User: Here are a target and a nanobody against it.

Target, a dehydrogenase from Simiduia: MSQPTTYLQHHIALINELISVAEKLLAMNTLREPQQEALYEQLQQLAKADADEDFYVLGQSILVKIVAAWPQLTPNISRDLFWFFGGDCLQYMPDEEIANYQALDEARHVADSADQPFDIATEKAKIFGLH

Starting nanobody: EVQLVESGGGLVQPGGSLRLSCAASGFFISKWFMSWVRQAPGKGLEWVSYISHGGFETNYADSVKGRFTISRDNSKNTLYLQMNSLRAEDTASYYCARHRGSDTTPDVWGQGTLVTVSS

Backbone model:
Amino acid sequence: MSQPTTYLQHHIALINELISVAEKLLAMNTLREPQQEALYEQLQQLAKADADEDFYVLGQSILVKIVAAWPQLTPNISRDLFWFFGGDCLQYMPDEEIANYQALDEARHVADSADQPFDIATEKAKIFGLH
Amino acid sequence: EVQLVESGGGLVQPGGSLRLSCAASGFFISKWFMSWVRQAPGKGLEWVSYISHGGFETNYADSVKGRFTISRDNSKNTLYLQMNSLRAEDTASYYCARHRGSDTTPDVWGQGTLVTVSS
């Protein structure tokens, strides 16, 4: 039987999906942009890193740089990742979206405090879809 | 509701120390850049310090560098300012503030706490 995806595992999976798209974009492109190549390598290192406080600051920095310098990749960044890393990433999020993610985080904290499972997909559908 | 509440101000002699606290409610500070801003009587706002959402990046105004330390405890949802070697020119109302990023104006402010440095 498969195990539920943890909150961290969910976001690492989203980073790996972004890496897969980045790889395809680089492979199809006849021009090699050094900054895009460096960002691809940084994403790969991020997906392997321990999730300490440096991890969140580095992930924030990488996403901000992608938005600034890699427009073909930018639409593939999950909104979950902008919230997950926070900080400067919040500049890309409207107030209603921030409120939804805040509510999702509050629900997760309640579930964690009660030692109950938290199904990210189900709770997102409930919180975001209700309004 | 989103709210920031400062505490820890008071009267202190020159050379003394104070620790200010800023308790957040209605949001988790762990996602946000936070700062301290002060306003001396009859003067404009002066940025004092900021701290990144992870706590590893801090910055200080030259006037307080080496004397003040900003910190955060995300588990207590609280921002701090340790003020050492206080001088008369540090007399001000001190406000904590929330930012969407390192280069944005604050979108939430506290009510302020008064620090008076006087012999």

Where do they meet?

Expert: The site is mostly helical. It includes the target's Glu53 to Gln60 stretch, a segment from Trp83 to Ile98 with a loop at Gly86 and Gly87, and a polar patch from Gln102 to His109. All three of the nanobody's CDR loops reach it, and I number each chain sequentially rather than by an antibody scheme. Every structure and binding outcome here is a computer prediction, not a measurement.

User: The first candidate changes the binder's Ser30 to His and Thr104 to Asp. Does that strengthen or weaken the complex?

Expert: It weakens the predicted complex greatly, leaving no reliable pose. Neither Ser30 in CDR1 nor Thr104 in CDR3 touches the target steadily in the parent sequence, so the contacts don't explain the loss.

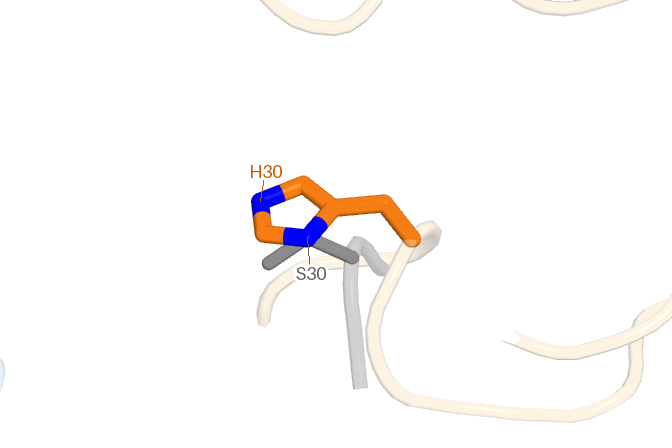
Ser30 to His overlaid on the parent's pose, with the old side chain gray, the new one orange, and no target residue near enough to appear in blue. Each close-up shows one of several predicted models, with close polar atoms joined by dashes; the discussion ignores those that don't recur across predictions.

User: Does pairing Ser30 to His with Phe33 to Asp compromise binding relative to the parent sequence?

Expert: No, predicted binding roughly matches it, and the parent stays. His30, like the serine, makes no lasting contact. In CDR1, Asp33 gives up the ring's packing on the target's Gly87 and puts a negative charge near the target's Asp88. That looks unfavorable, so the tolerance suggests this ring is not essential.

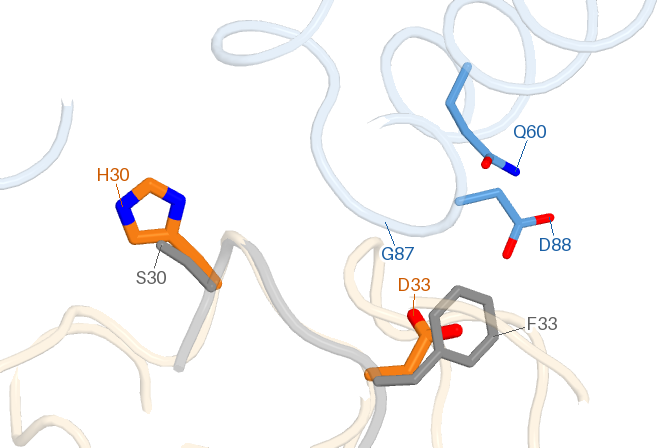
Phe33 to Asp and Ser30 to His, with the target's Gln60, Gly87 and Asp88.

User: Does His53 to Phe cost us anything in binding?

Expert: Yes, a great deal of predicted binding is lost, and the model cannot place the binder with confidence. His53 in CDR2 lies against the target's Gln60, Gly86 and Gly87 and hydrogen-bonds to the backbone of its Phe85. Phenylalanine is aromatic too, but it is larger and has no ring nitrogen for that bond, which may be the trouble.

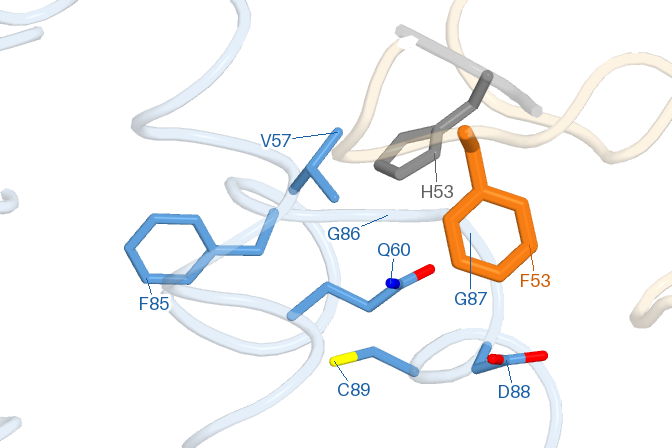
His53 to Phe overlaid on the parent's pose, near the target's Gln60, Phe85, Gly86 and Gly87.

User: Would His53 to Tyr with Arg100 to Trp likely compromise the binder's hold?

Expert: Yes, severely in the prediction, with no dependable pose. Tyrosine can hydrogen-bond, but its hydroxyl reaches farther out than histidine's nitrogens. Arg100 in CDR3 packs against the target's Leu90 and Gln91, hydrogen-bonds to the Met93 backbone and forms a salt bridge with Asp95, which tryptophan cannot do. Either replacement could be responsible.

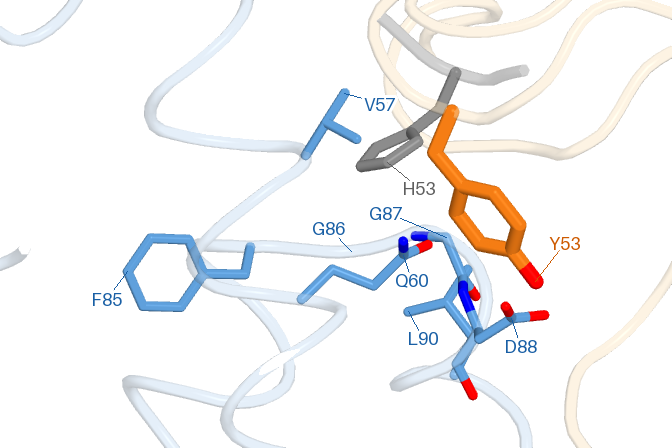
His53 to Tyr overlaid on the parent's pose, near the target's Gln60, Phe85, Gly86 and Gly87.

User: Would a candidate with Lys31 to Arg and Glu57 to Met be preferred over the parent sequence?

Expert: No, the parent is predicted to bind far better, and the candidate's pose is uncertain. Lys31 in CDR1 rests on the target's Trp83 and hydrogen-bonds to the backbone of Trp83 and Phe84, while its own backbone bonds to that of Gly87. Arginine keeps the charge, but its broad, flat tip may fit poorly there. Glu57 in CDR2 has no steady contact, yet its replacement can't be cleared of blame.

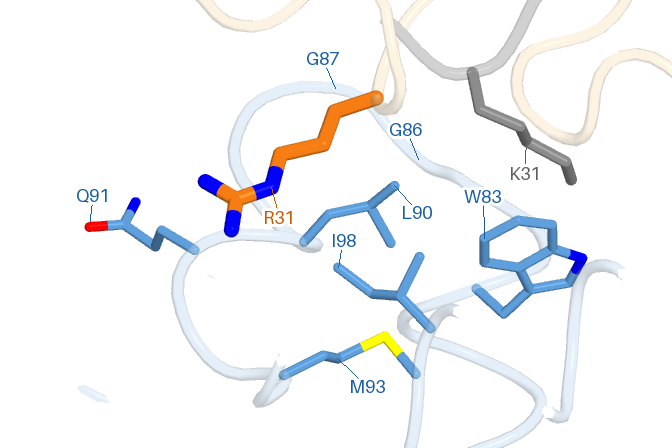
Lys31 to Arg, with the target's Trp83, Gly86, Gly87 and Leu90.

User: How's binding affected by Arg100 to Trp alone?

Expert: Very negatively, in the prediction, and no convincing pose emerges. This replacement is therefore damaging even with His53 intact. A rigid, neutral ring probably cannot stand in for a flexible chain that crosses the target's Leu90 and delivers a positive charge to Asp95.

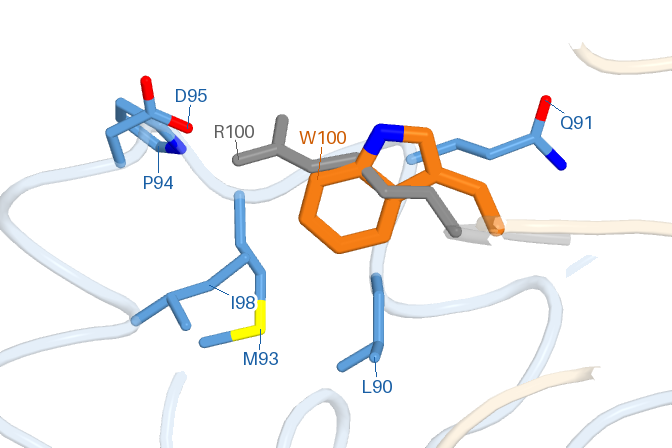
Arg100 to Trp overlaid on the parent's pose, near the target's Leu90, Gln91, Met93 and Asp95.

User: Does Lys31 to Val strengthen or weaken the complex?

Expert: It sharply weakens the modelled complex, which has no trustworthy pose. Valine is short and branched, with no amino group to offer the backbone of the target's Trp83 and Phe84. Together with the arginine candidate, this suggests the position depends on lysine's particular reach and tip.

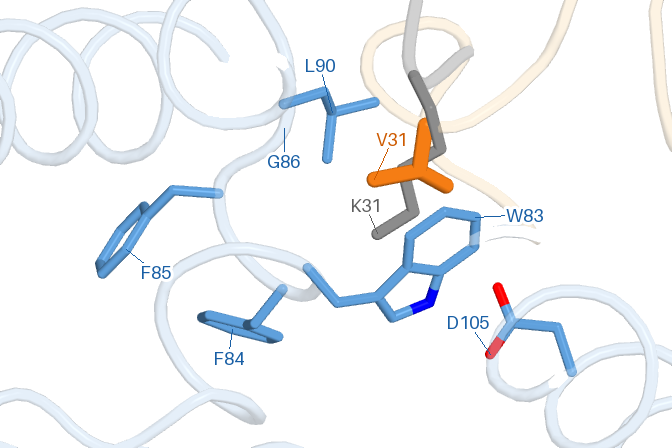
Lys31 to Val, with the target's Trp83, Phe84, Phe85 and Gly86.

User: Do Trp32 to Tyr and Arg100 to His compromise binding relative to the parent sequence?

Expert: Yes, predicted binding falls steeply and the pose is unresolved. Trp32 in CDR1 covers the target's hydrophobic Leu90 and Ile98, and tyrosine offers a smaller, more polar surface. Histidine is shorter than arginine and mostly neutral, making it a poor partner for the target's Asp95. Both could contribute.

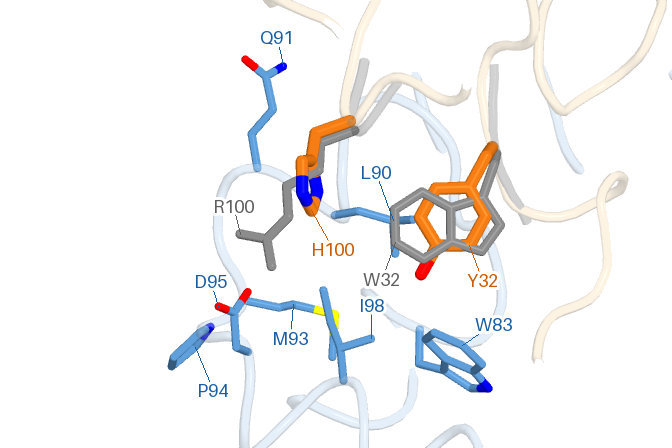
Trp32 to Tyr and Arg100 to His overlaid on the parent's pose, near the target's Leu90, Asp95 and Ile98.

User: Do Gly26 to Asp and Glu57 to Gln cost us anything?

Expert: Yes, the predicted loss is large, again without a reliable pose. Gly26 in CDR1 only grazes the target's Gln102 and Glu106, and Glu57 makes no stable contact. Aspartate might repel Glu106 or strain a loop that needs glycine, but such sparse contacts don't establish a cause.

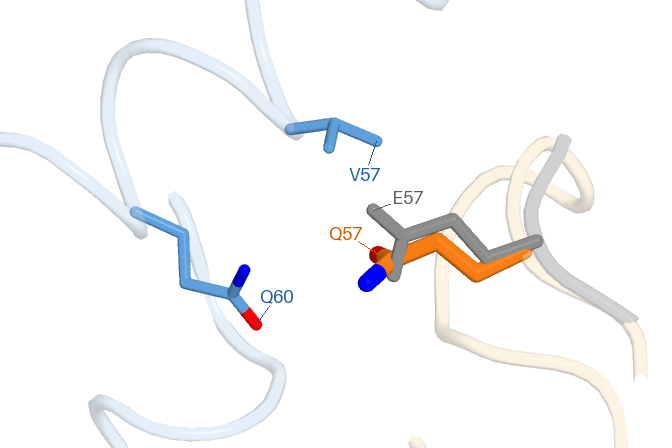
Glu57 to Gln overlaid on the parent's pose, near the target's Val57 and Gln60.

User: Would Gly54 to Thr likely compromise the binder's hold?

Expert: Unlikely; the hold is predicted to tighten, and this candidate becomes the parent sequence. Gly54 in CDR2 merely brushes the target's Glu53, whereas threonine packs against the target's Val57. The binder's Phe56, which starts out against Glu53, now reaches Val57 too. A small branched side chain seems to fill space that glycine leaves empty beside this hydrophobic residue.

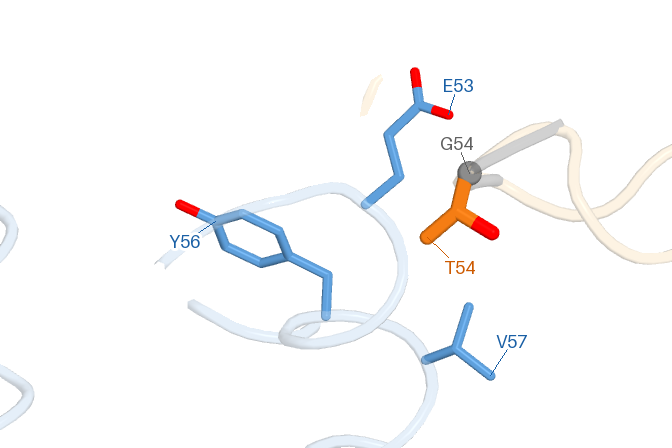
Gly54 to Thr, with the target's Glu53, Tyr56 and Val57.

User: Would adding Arg100 to Lys and Thr104 to Asp be preferred over that parent?

Expert: Yes, it is predicted to bind better, and both replacements join Thr54 in the parent sequence. Just before this change, Arg100 bonds to the target's Met93 backbone and pairs with Asp95. Lysine drops the Met93 bond but keeps the salt bridge, packs against Leu90, Gln91 and Ile98, and hydrogen-bonds through its backbone to Gln91.

Asp104 loses threonine's contact with Gln91, but the binder's Asp103 now packs there, and its Gly101 gains a backbone bond to the target's Gly87. CDR3 appears to settle more closely, though neither replacement can take sole credit. Asp104 also appears in the weak first candidate, so its effect may depend on context.

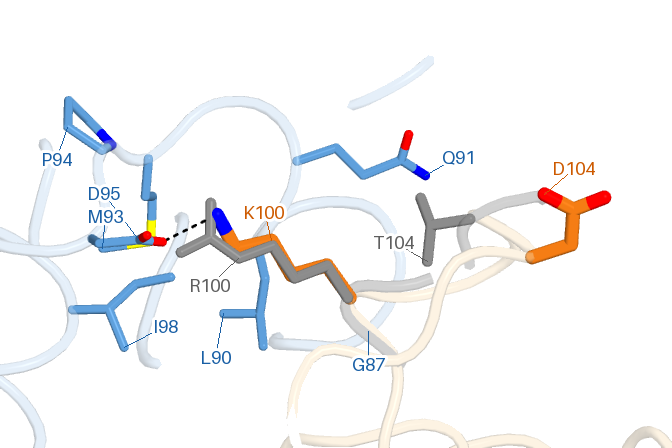
Arg100 to Lys and Thr104 to Asp, with the target's Gly87, Leu90, Gln91, Asp95 and Ile98.

User: How's binding affected by Lys100 to Leu with Ser102 to Leu?

Expert: Negatively, by a wide predicted margin. Leu100 has no salt bridge to the target's Asp95 and only skims the residues lysine packs against. Leu102, also in CDR3, keeps the backbone bond to the target's Asp88 but loses serine's side-chain bond. The binder's Gly101 and Asp103 lose their contacts too, and new packing of its Phe33 on Asp88 doesn't compensate. Both acidic residues seem to favor polar partners.

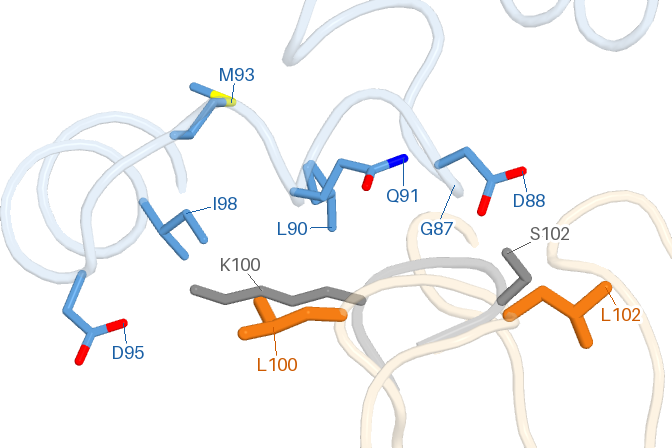
Lys100 to Leu and Ser102 to Leu, with the target's Asp88, Leu90, Gln91 and Asp95.

User: Does Trp32 to Phe strengthen or weaken the complex?

Expert: It weakens it greatly, according to the model. Phenylalanine still touches the target's Leu90 but no longer reaches Ile98. The binder's Lys100 also loses its hold on Gln91, and Gly101 its bond to Gly87. The larger tryptophan ring probably both covers the hydrophobic patch and supports CDR3.

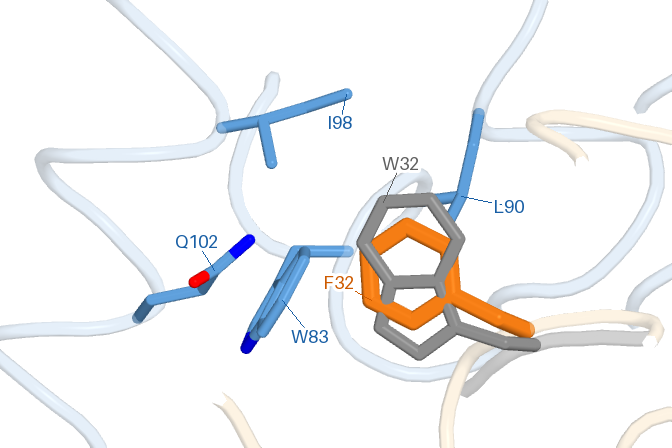
Trp32 to Phe, with the target's Trp83, Leu90, Ile98 and Gln102.

User: Does Phe28 to Lys compromise binding relative to the parent sequence?

Expert: Yes, heavily in the prediction, which finds no secure pose. Phe28 in CDR1 lies across the target's Asp105, Glu106 and His109. Lysine might seem a natural match for those acids, but the result suggests that a flat packing surface matters more here than opposite charge.

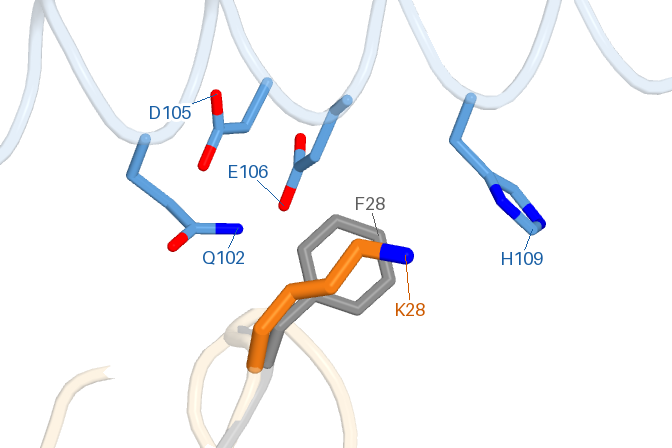
Phe28 to Lys overlaid on the parent's pose, near the target's Asp105, Glu106 and His109.

User: Does Ser102 to Tyr cost us anything?

Expert: Yes, predicted binding drops, though less drastically. The backbone bond to the target's Asp88 survives, but the side-chain bond goes, probably because tyrosine holds its hydroxyl too far out. The binder's Lys100 also loses its backbone bond to Gln91, and Asp103 its packing there.

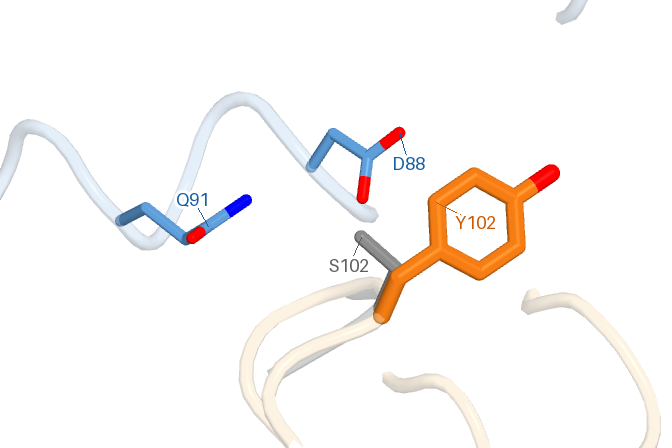
Ser102 to Tyr, with the target's Asp88 and Gln91.

User: Would Phe56 to Tyr with Ser102 to Thr likely compromise the hold?

Expert: Unlikely; the predicted hold stays about the same, and the parent is kept. The binder's Tyr56 packs on the target's Val57 just as phenylalanine does. Thr102 preserves serine's backbone and side-chain bonds to Asp88 and adds some packing, consistent with a need for a hydroxyl close to the backbone.

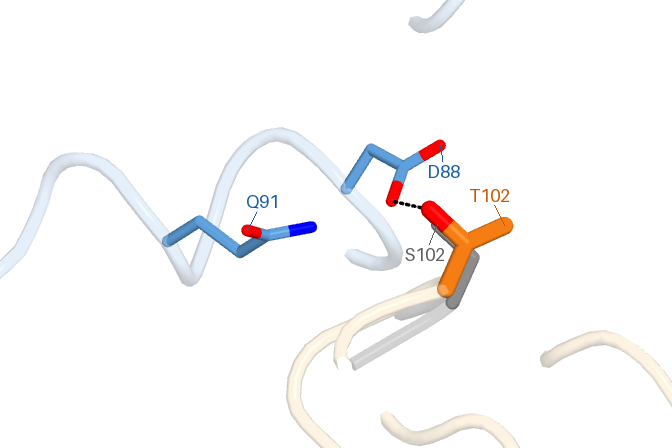
Ser102 to Thr, with the target's Asp88 and Gln91.

User: Which design is best overall?

Expert: The one carrying Gly54 to Thr, Arg100 to Lys and Thr104 to Asp. It is predicted to bind far better than the start, with a confidently modelled interface.

Its sequence: EVQLVESGGGLVQPGGSLRLSCAASGFFISKWFMSWVRQAPGKGLEWVSYISHTGFETNYADSVKGRFTISRDNSKNTLYLQMNSLRAEDTASYYCARHKGSDDTPDVWGQGTLVTVSS

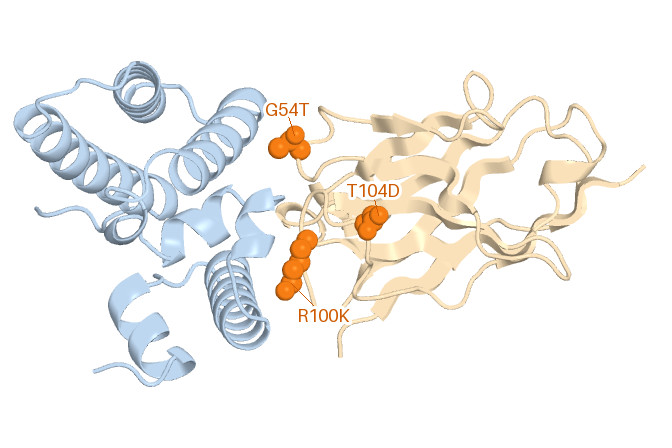
The whole final complex, with the target pale blue, the binder pale orange and the side chains that differ from the start as orange spheres.

User: What does this target want from a binder?

Expert: In CDR1, the predictions favor an aromatic ring at 28 against the target's Asp105 to His109 patch, lysine at 31 for the Trp83 and Phe84 backbone, and tryptophan at 32 over Leu90 and Ile98. In CDR2, they favor histidine at 53 beside the target's glycine loop, threonine at 54 against Tyr56 and Val57, and phenylalanine or tyrosine at 56. In CDR3, they favor a long, positive side chain at 100 for the target's Asp95, with lysine in the best design, and serine or threonine at 102 for Asp88.

They disfavor a smaller ring at 32, a larger one at 53, lysine at 28, neutral residues at 100 and bulk at 102. Positions 30 and 33 look more forgiving, but little direct contact is no guarantee of safety, since both candidates that change the binder's Glu57 fare poorly.